Engineer: Which surface of the target, an alphaproteobacterial RelE/ParE family toxin from a type II toxin-antitoxin system, does this nanobody cover?

Target: MPEPELAFQVAFFATPNGNKPAWEFLKLLDKEDRSRVGFDLKRVQIGFPVGMPLCRPFGDGLYELRCSLPSKREARLLFFVFEDTLIIVSGFIKKTQKTPEQELQKARERKKEFLSNTSKE

Starting nanobody: EVQLVESGGGLVQAGGSLRLSCAASGFTFSGSSTTWYRQAPGKEREWVAAIGSRGFTNYADSVKGRFTISRDNSKNTVYLQMNSLKPEDTAVYYCNVKRRYGSGGIDNYWGQGTQVTVSS

Co-folded model of the target and the binder:
């Protein structure tokens, strides 16, 4: 019998206004950097769960995709898994070690918002 | 023909446990994701727990740590183990199954529900 689709799907979290923060982050990257993020994201779609250095777990189902970009910058995408989809809730360039907690808290709030809307739908 | 049948509901005292089952006929769970919902009288339907085709789970905050979703592909059944039950857990529980196809199609099936009543 034909097998069902095994790769995870990807969706980008949208705010109530329809803005997709992680998608907009990716659009700001140049072509080579964006291609590297796409390559790394595809590795996660095929092989998740994947550990360090590619993915870092934060507990409670939240993960960080870690991309070393051709531009010598470090990109981070925060996501969680719902059913068979990776829900990408934020993206940023890691500039200092100070801001990871703020981004993590934002991602947790977006995860909560996503799940609340699923309940109401 | 696809059919989903929930079972395992009943009356239980607070602090007790129940194990719900969602049994499928007409398809196999091994390529599907399953989500449990519940609906109390006069309230909106509420998402409870989900398990993806690769076994990743998610839980609503109100049940996390108390409920466990699992799948037994050999029995073509998904379970919801409910521990430390509270009166607030009283509801009709429904299983929902989504099956994704390589062509991009998605089927979406619902069971008829099983009643869980938790007395204080």
């Amino acid at each position: 019998m034909p097998e069902p689709e095994l790769a995870f799907q990807v969706a980008f979290f949208a705010t109530p206004n329809g803005n997709k923060p992680a998608w907009e982050f990716l659009k700001l990257l140049d072509k080579e950097d964006r291609s590297r993020v796409g390559f790394d994201l595809k590795r996660v779609q095929i092989g998740f769960p994947v550990g360090m250095p590619l993915c870092r777990p934060f507990g409670d189902g939240l993960y960080e995709l870690r991309c070393s970009l051709p531009s010598k910058r470090e990109a981070r995408l925060l996501f969680f898994v719902f059913e068979d989809t990776l829900i990408i809730v934020s993206g940023f360039i890691k500039k200092t070690q100070k801001t990871p907690e703020q981004e993590l808290q934002k991602a947790r709030e977006r995860k909560k918002e996503f799940l609340s809307n699923t309940s109401k739908e | 023909e696809v059919q989903l049948v929930e079972s395992g509901g009943g009356l239980v005292q607070a602090g007790g446990s129940l194990r719900l089952s969602c049994a499928a006929s007409g398809f196999t769970f091994s390529g599907s994701s399953t989500t449990w919902y519940r609906q109390a009288p006069g309230k909106e339907r509420e998402w409870v727990a989900a398990i993806g085709s690769r076994g990743f789970t998610n839980y609503a905050d109100s049940v996390k740590g108390r409920f466990t979703i699992s799948r037994d592909n050999s029995k073509n059944t998904v379970y919801l183990q409910m521990n430390s039950l509270k009166p607030e857990d009283t509801a009709v529980y429904y299983c929902n199954v989504k099956r994704r196809y390589g062509s991009g199609g998605i089927d979406n099936y619902w069971g008829q529900g099983t009643q869980v009543t938790v007395s204080s």

Analyst: It covers the toxin's N-terminal segment, the strand and turn from Val81 to Asp84, the nearby Phe48, and part of the C-terminal helix. That surface mixes hydrophobic patches with acidic side chains. Numbering is sequential along each chain, with no antibody scheme. All structures and effects here are computed, not measured.

Engineer: Each round mutates the parent, the best nanobody so far. What happens with Ser32 to Trp, Phe56 to Tyr and Arg100 to Leu?

Analyst: Ser32 in CDR1 grazes the target's Asp84, and Arg100 in CDR3 skims its N-terminal segment. Phe56 in CDR2 rests against the target's Phe8, Phe48, Pro49 and Val81. Predicted binding is much weaker, with no reliable pose. A hydroxyl may suit that hydrophobic patch poorly, but any of the three could be responsible.

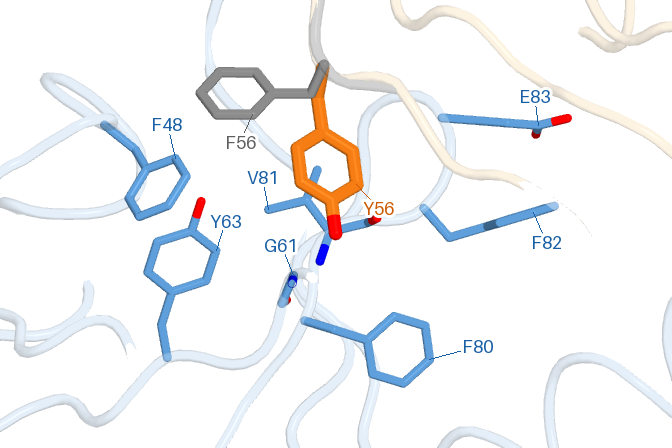
Phe56 to Tyr near the target's Phe48 and Val81, with the old side chain gray, the new one orange and target residues blue. In every panel, a dashed line is a polar contact in that particular model; the text follows the consensus of the predictions, so the two can differ.

Engineer: And Arg54 to Met, Phe56 to Tyr and Arg100 to Ala?

Analyst: Arg54 in CDR2 hydrogen-bonds to the target's Leu6 backbone and lies against Leu6 and Phe8. The other two start as before. This ranks far lower, and its placement is uncertain. Both variants so far add the hydroxyl and remove Arg100, so those effects remain entangled.

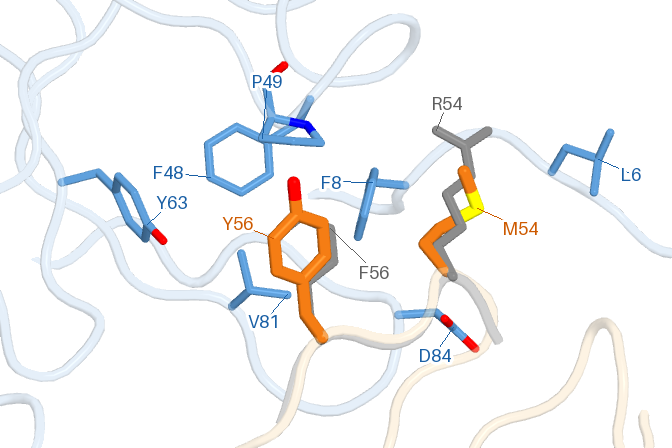
Arg54 to Met and Phe56 to Tyr beside the target's Leu6, Phe8 and Phe48.

Engineer: What about Thr35 to Arg, Ala50 to Ile and Arg100 to Phe?

Analyst: Thr35 hydrogen-bonds to the target's Glu83, Ala50 sits against its Phe82, and Arg100 makes only glancing contact. The design drops far below the parent, without a dependable pose. Larger side chains at 35 and 50 may crowd the target's strand.

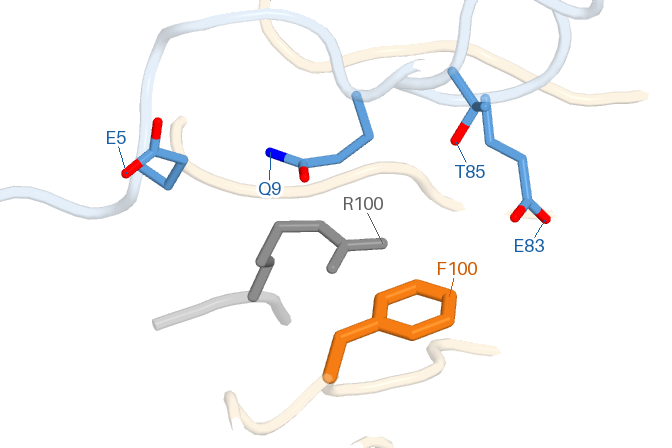
Arg100 to Phe near the target's Glu5 and Gln9.

Engineer: Suppose we take Gly31 to Trp, Gly52 to His and Phe56 to Val?

Analyst: Gly31 brushes the target's Pro4, Gly52 brushes its Glu83 and Asp84, and Phe56 covers the hydrophobic patch. Binding is predicted to be far weaker, and no clear pose emerges. Valine probably covers less of the patch, while rings replacing glycines could clash.

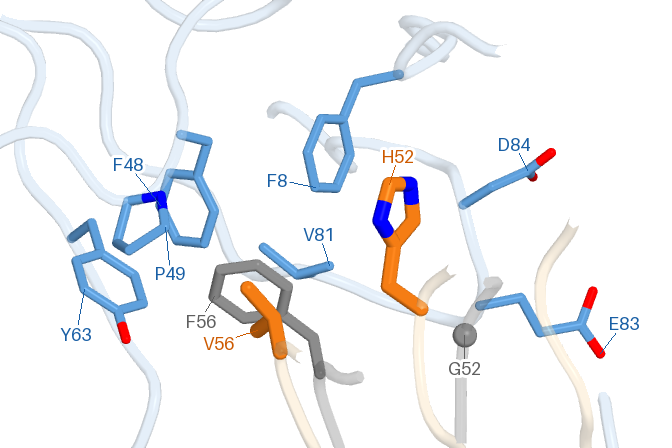
Phe56 to Val and Gly52 to His near the target's Phe48, Val81 and Glu83.

Engineer: How do Asn58 to Thr, Ser103 to Gly and Ile106 to Ser fare?

Analyst: Asn58 in CDR2 hydrogen-bonds to the target's Val81 backbone and touches Phe82. The two CDR3 residues have no lasting target contact. This ranks higher and becomes the parent.

Thr58 only grazes Val81 and Phe82, and positions 103 and 106 still make no steady contact. In the framework, Tyr37 and Arg45 now engage the target's Ser119, although Lys64 nears its like-charged Lys111. Ala50 loses the target's Phe82, and Trp47 stops packing against Thr118 and Ser119. The nanobody seems to settle differently, but no single mutation can be credited.

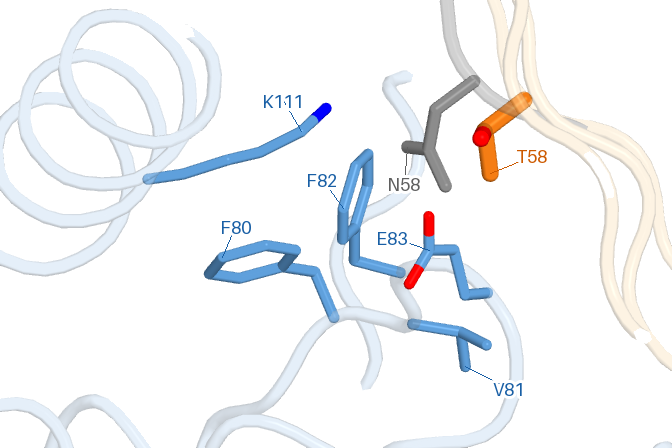
Asn58 to Thr beside the target's Val81 and Phe82.

Engineer: From that parent, what of Arg54 to Val, Phe56 to Met and Lys98 to His?

Analyst: Arg54 now touches the target's Leu6 and hydrogen-bonds to its Ile46 backbone. Phe56 contacts the target's Phe48 and Val81, and Lys98 in CDR3 forms a salt bridge with its Glu83. Predicted binding weakens sharply, leaving no trustworthy pose. Mostly neutral histidine would be a poor partner for Glu83, though that is only one candidate cause.

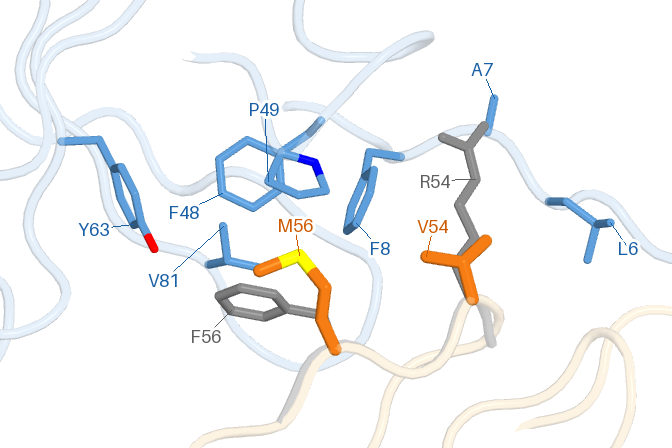
Phe56 to Met and Arg54 to Val near the target's Leu6, Phe48 and Val81.

Engineer: Next, Ser33 to Asp, Arg100 to Tyr and Gly102 to Arg?

Analyst: Ser33 sits against the target's Glu83. Arg100 now pairs backbones with the target's Glu5, lies against Glu5 and Gln9, and hydrogen-bonds to the Ala7 backbone. Gly102 pairs backbones with the target's Glu3. The variant ranks much lower and cannot be placed reliably. Asp33 might repel Glu83, and tyrosine may not reproduce arginine's contacts.

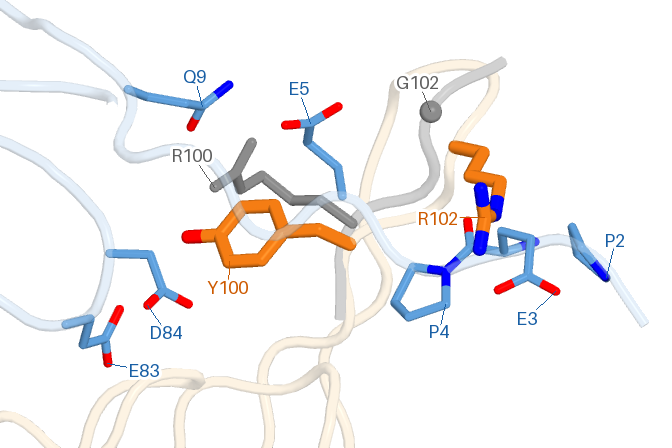
Arg100 to Tyr and Gly102 to Arg near the target's Glu3, Glu5 and Gln9.

Engineer: And Gly31 to Tyr, Arg54 to Leu and Arg100 to Gln?

Analyst: Gly31 skims the target's Pro4 and Leu6, while the arginines hydrogen-bond to its backbone at Ile46 and Ala7. Much weaker binding is predicted, with the pose unresolved. Losing two positive charges near an acidic surface could contribute, as could bulk at 31.

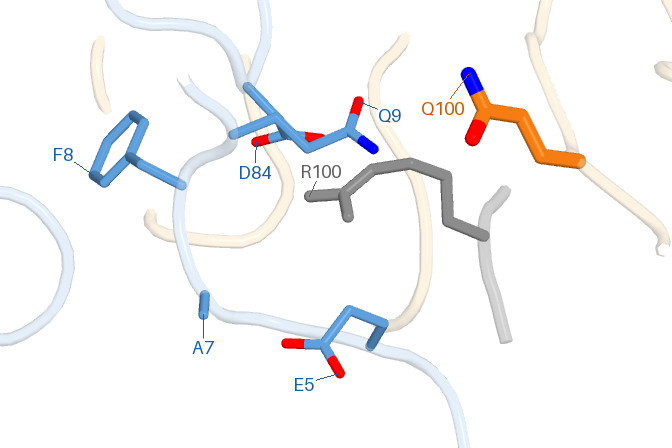
Arg100 to Gln beside the target's Glu5, Ala7 and Gln9.

Engineer: What follows from Gly52 to Val, Ser53 to Arg and Thr58 to Phe?

Analyst: Gly52 and Thr58 lightly touch the target between Val81 and Asp84. Ser53 hydrogen-bonds to its Asp84 through both backbone and side chain. The ranking falls steeply, and no convincing pose appears. Arginine complements Asp84 in charge, but may be too long to replace serine's close hydrogen bond.

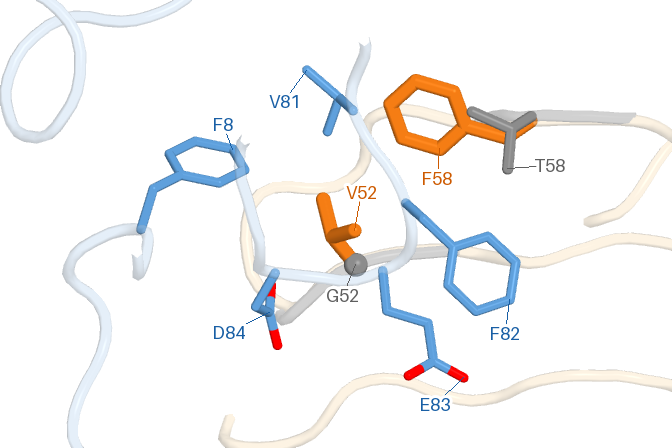
Thr58 to Phe and Gly52 to Val along the target's Val81 to Asp84.

Engineer: What does Gly102 to Arg do alone?

Analyst: Gly102 offers just its backbone hydrogen bond with the target's Glu3. Predicted binding is stronger, so this mutation is carried forward. Arg102 keeps that bond and lies against the target's Glu3 and Glu5. Elsewhere, the binder's Glu44 gains a salt bridge with the target's Lys120, and its Arg99 loses packing against Pro4.

A long, positive side chain plausibly suits this acidic segment. The earlier triple containing it probably suffered from Asp33, Tyr100 or both.

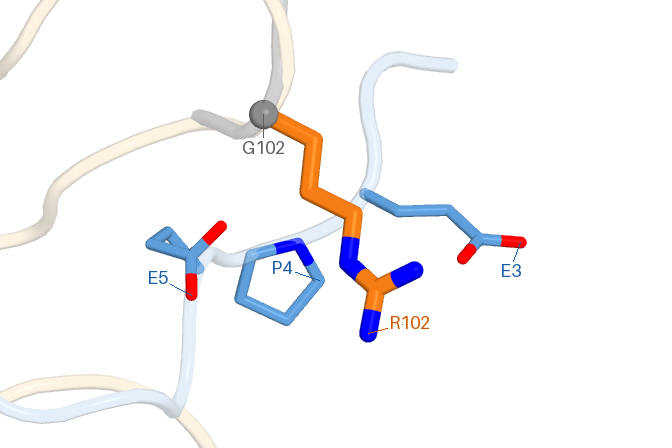
Gly102 to Arg beside the target's Glu3, Pro4 and Glu5.

Engineer: Then Ser33 to Thr, Thr58 to Ser and Tyr101 to Asn?

Analyst: Ser33 touches the target's Glu83, Thr58 grazes its Val81 and Phe82, and Tyr101 rests on its Pro2. This ranks well below the parent, a large drop with no secure pose. Aromatic rings pack well against proline, so losing Tyr101 may matter, though even the conservative swaps cannot be cleared.

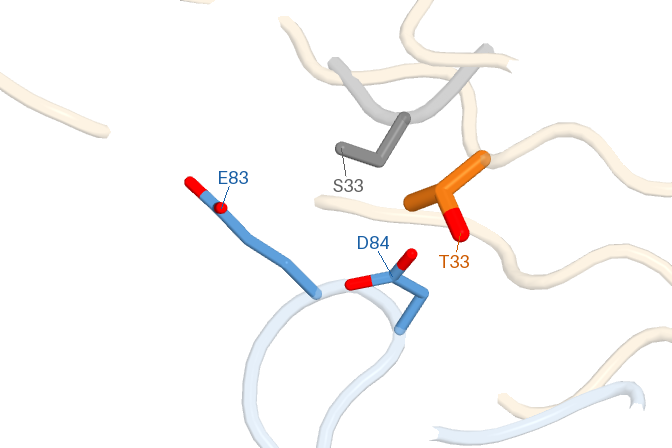
Ser33 to Thr near the target's Glu83 and Asp84.

Engineer: How about Gly52 to Ala, Thr58 to Lys and Arg100 to Tyr?

Analyst: The first two make slight contact with the target's strand and turn, while Arg100 holds its Glu5, Ala7 and Gln9. Predicted binding is far weaker, and the arrangement is uncertain. Losing Arg100's side-chain contacts is a possible cause, but it again changes in company.

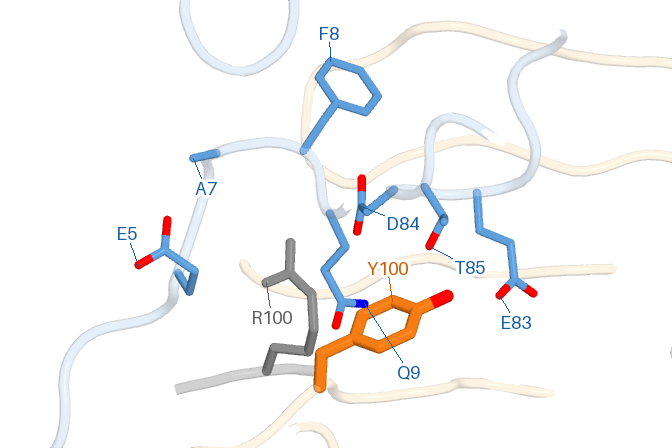
Arg100 to Tyr near the target's Glu5, Ala7 and Gln9.

Engineer: And Phe29 to Leu by itself?

Analyst: Phe29 in CDR1 has no persistent contact with the target. The ranking is essentially unchanged, and the parent stays. Leu29 makes no steady contact either, which probably explains the tolerance.

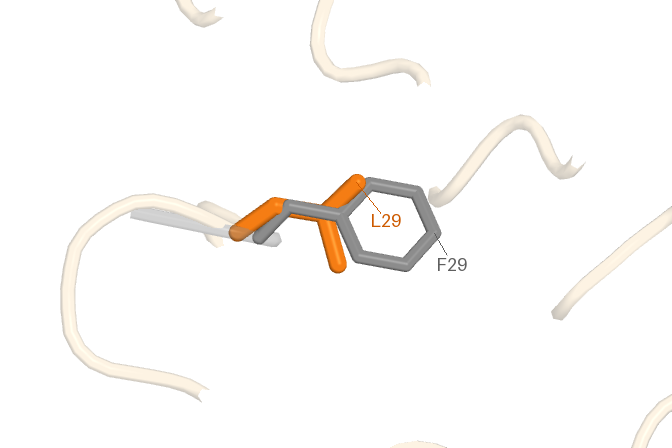
Phe29 to Leu, with no target residue close enough to be drawn.

Engineer: What about Phe56 to Met alone?

Analyst: Phe56 lies against the target's Phe48 and Val81. The mutant ranks far lower and has no reliable pose. Here one mutation accounts for the drop. Methionine is hydrophobic too, so the patch seems to need a flat, rigid, nonpolar ring. That would also fit the results of the variants carrying valine or tyrosine here.

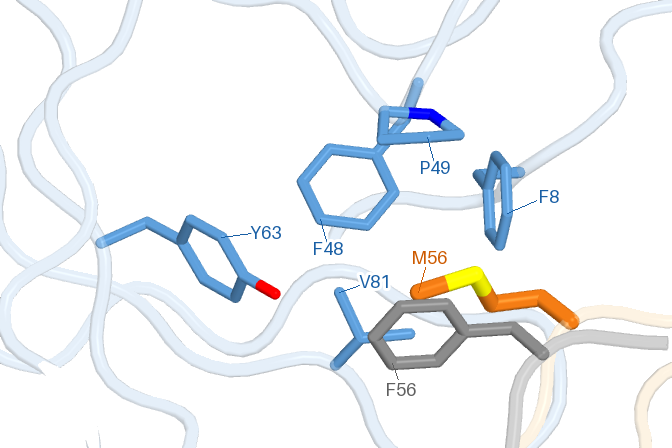
Phe56 to Met near the target's Phe8, Phe48 and Val81.

Engineer: Now Lys98 to Pro, Arg99 to Leu and Tyr101 to Val?

Analyst: In this parent, Lys98 forms salt bridges with the target's Glu83 and Glu121. Arg99 brushes the target's Pro4, and Tyr101 covers its Pro2. The prediction is much weaker binding, without a settled pose. Two positive charges and a ring go at once, and proline may also distort CDR3.

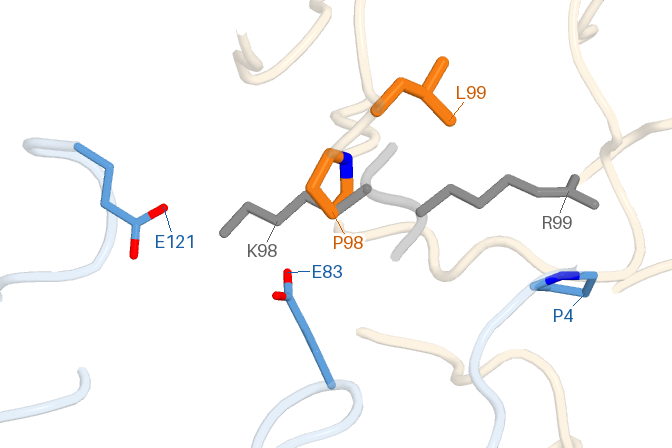
Lys98 to Pro and Arg99 to Leu near the target's Pro4, Glu83 and Glu121.

Engineer: And Ser53 to Asp, Phe56 to Tyr and Tyr101 to Met?

Analyst: These residues meet the target at Asp84, at Phe48 and Val81, and at Pro2, respectively. The combination ranks much lower, with no credible placement. Asp53 would face another acid, a likely penalty alongside the altered packing.

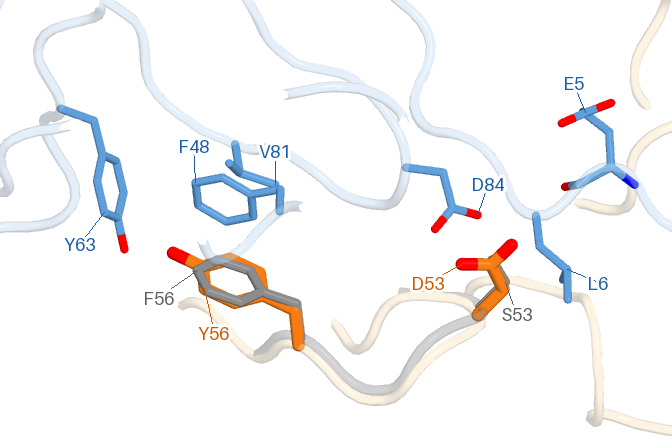
Phe56 to Tyr and Ser53 to Asp near the target's Phe48, Val81 and Asp84.

Engineer: What happens with Phe29 to Leu, Gly52 to Ser and Arg54 to Gly?

Analyst: Phe29 is off the interface, Gly52 grazes the target's Glu83 and Asp84, and Arg54 contacts its Leu6 and Ile46 backbone. Predicted binding strengthens, making this the new parent.

Ser52 now lies against the target's Phe8, Gly54 just brushes its Asp84, and Leu29 stays out of contact. Arg99 regains packing against the target's Pro4, while Arg102 loses packing against its Glu3. Since Leu29 alone changes little, the gain probably comes from CDR2. Glycine may let that loop adjust around the serine, but the two are never separated.

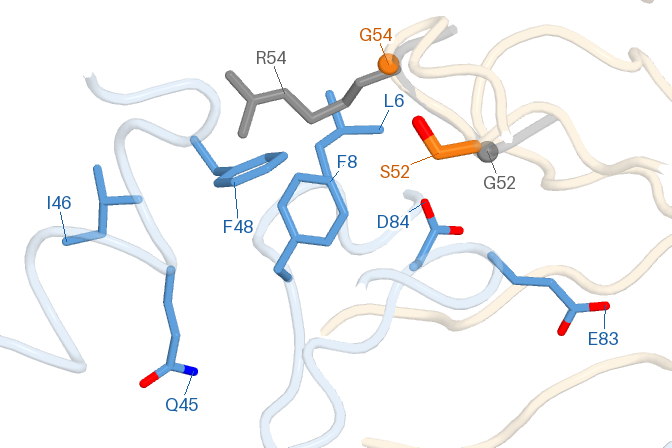
Arg54 to Gly and Gly52 to Ser near the target's Leu6, Phe8 and Asp84.

Engineer: And Gly31 to Arg, Ser52 to Glu and Arg102 to Lys?

Analyst: Gly31 skims the target's Pro4 and Leu6, and Ser52 touches its Phe8. Arg102 hydrogen-bonds to the target's backbone at Glu3 and Pro4 and lies against Glu5. This ranks far lower, and the pose is unclear. Glu52 would bring negative charge near the target's Glu83 and Asp84, and lysine offers fewer hydrogen-bonding options than arginine.

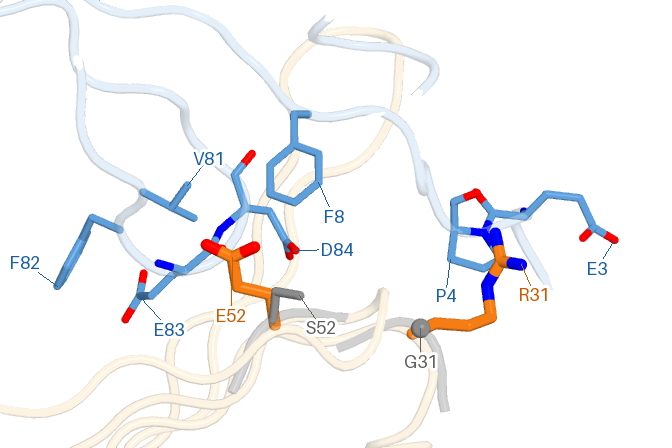
Ser52 to Glu and Gly31 to Arg near the target's Pro4, Phe8 and Glu83.

Engineer: Which design is best overall?

Analyst: The one carrying Phe29 to Leu, Gly52 to Ser, Arg54 to Gly, Asn58 to Thr, Gly102 to Arg, Ser103 to Gly and Ile106 to Ser. It ranks far higher than the start, and its interface is confidently predicted.

Final nanobody: EVQLVESGGGLVQAGGSLRLSCAASGFTLSGSSTTWYRQAPGKEREWVAAISSGGFTTYADSVKGRFTISRDNSKNTVYLQMNSLKPEDTAVYYCNVKRRYRGGGSDNYWGQGTQVTVSS

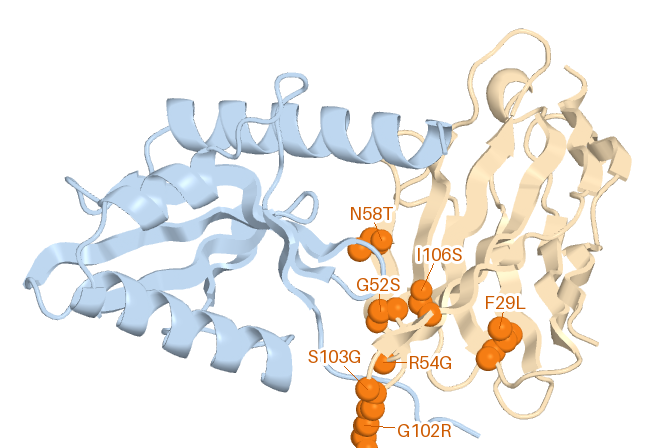
The whole final complex, with the target pale blue, the binder pale orange and side chains that differ from the start as orange spheres.

Engineer: So what does this target want from a binder?

Analyst: The predictions favor phenylalanine at binder position 56, against the target's Phe48 and Val81, and arginine at 102, along its acidic N-terminal segment. Those preferences each rest on a single mutation.

The rest is inferred from contacts and combined changes. Arg100 and Tyr101 hold that same segment through hydrogen bonds and ring packing. The target's Glu83 and Asp84 suit the small hydroxyl side chains of Ser33, Thr35 and Ser53, plus the positive Lys98. Ser52 with Gly54 is favored near the target's Phe8. Framework residues Tyr37, Glu44, Arg45 and Trp47 add packing and polar contacts along the target's C-terminal helix.

The predictions argue against replacing Phe56 and, less firmly, against acids at 33, 52 or 53, bulky residues at 31 or 52, and removing Lys98, Arg100 or Tyr101.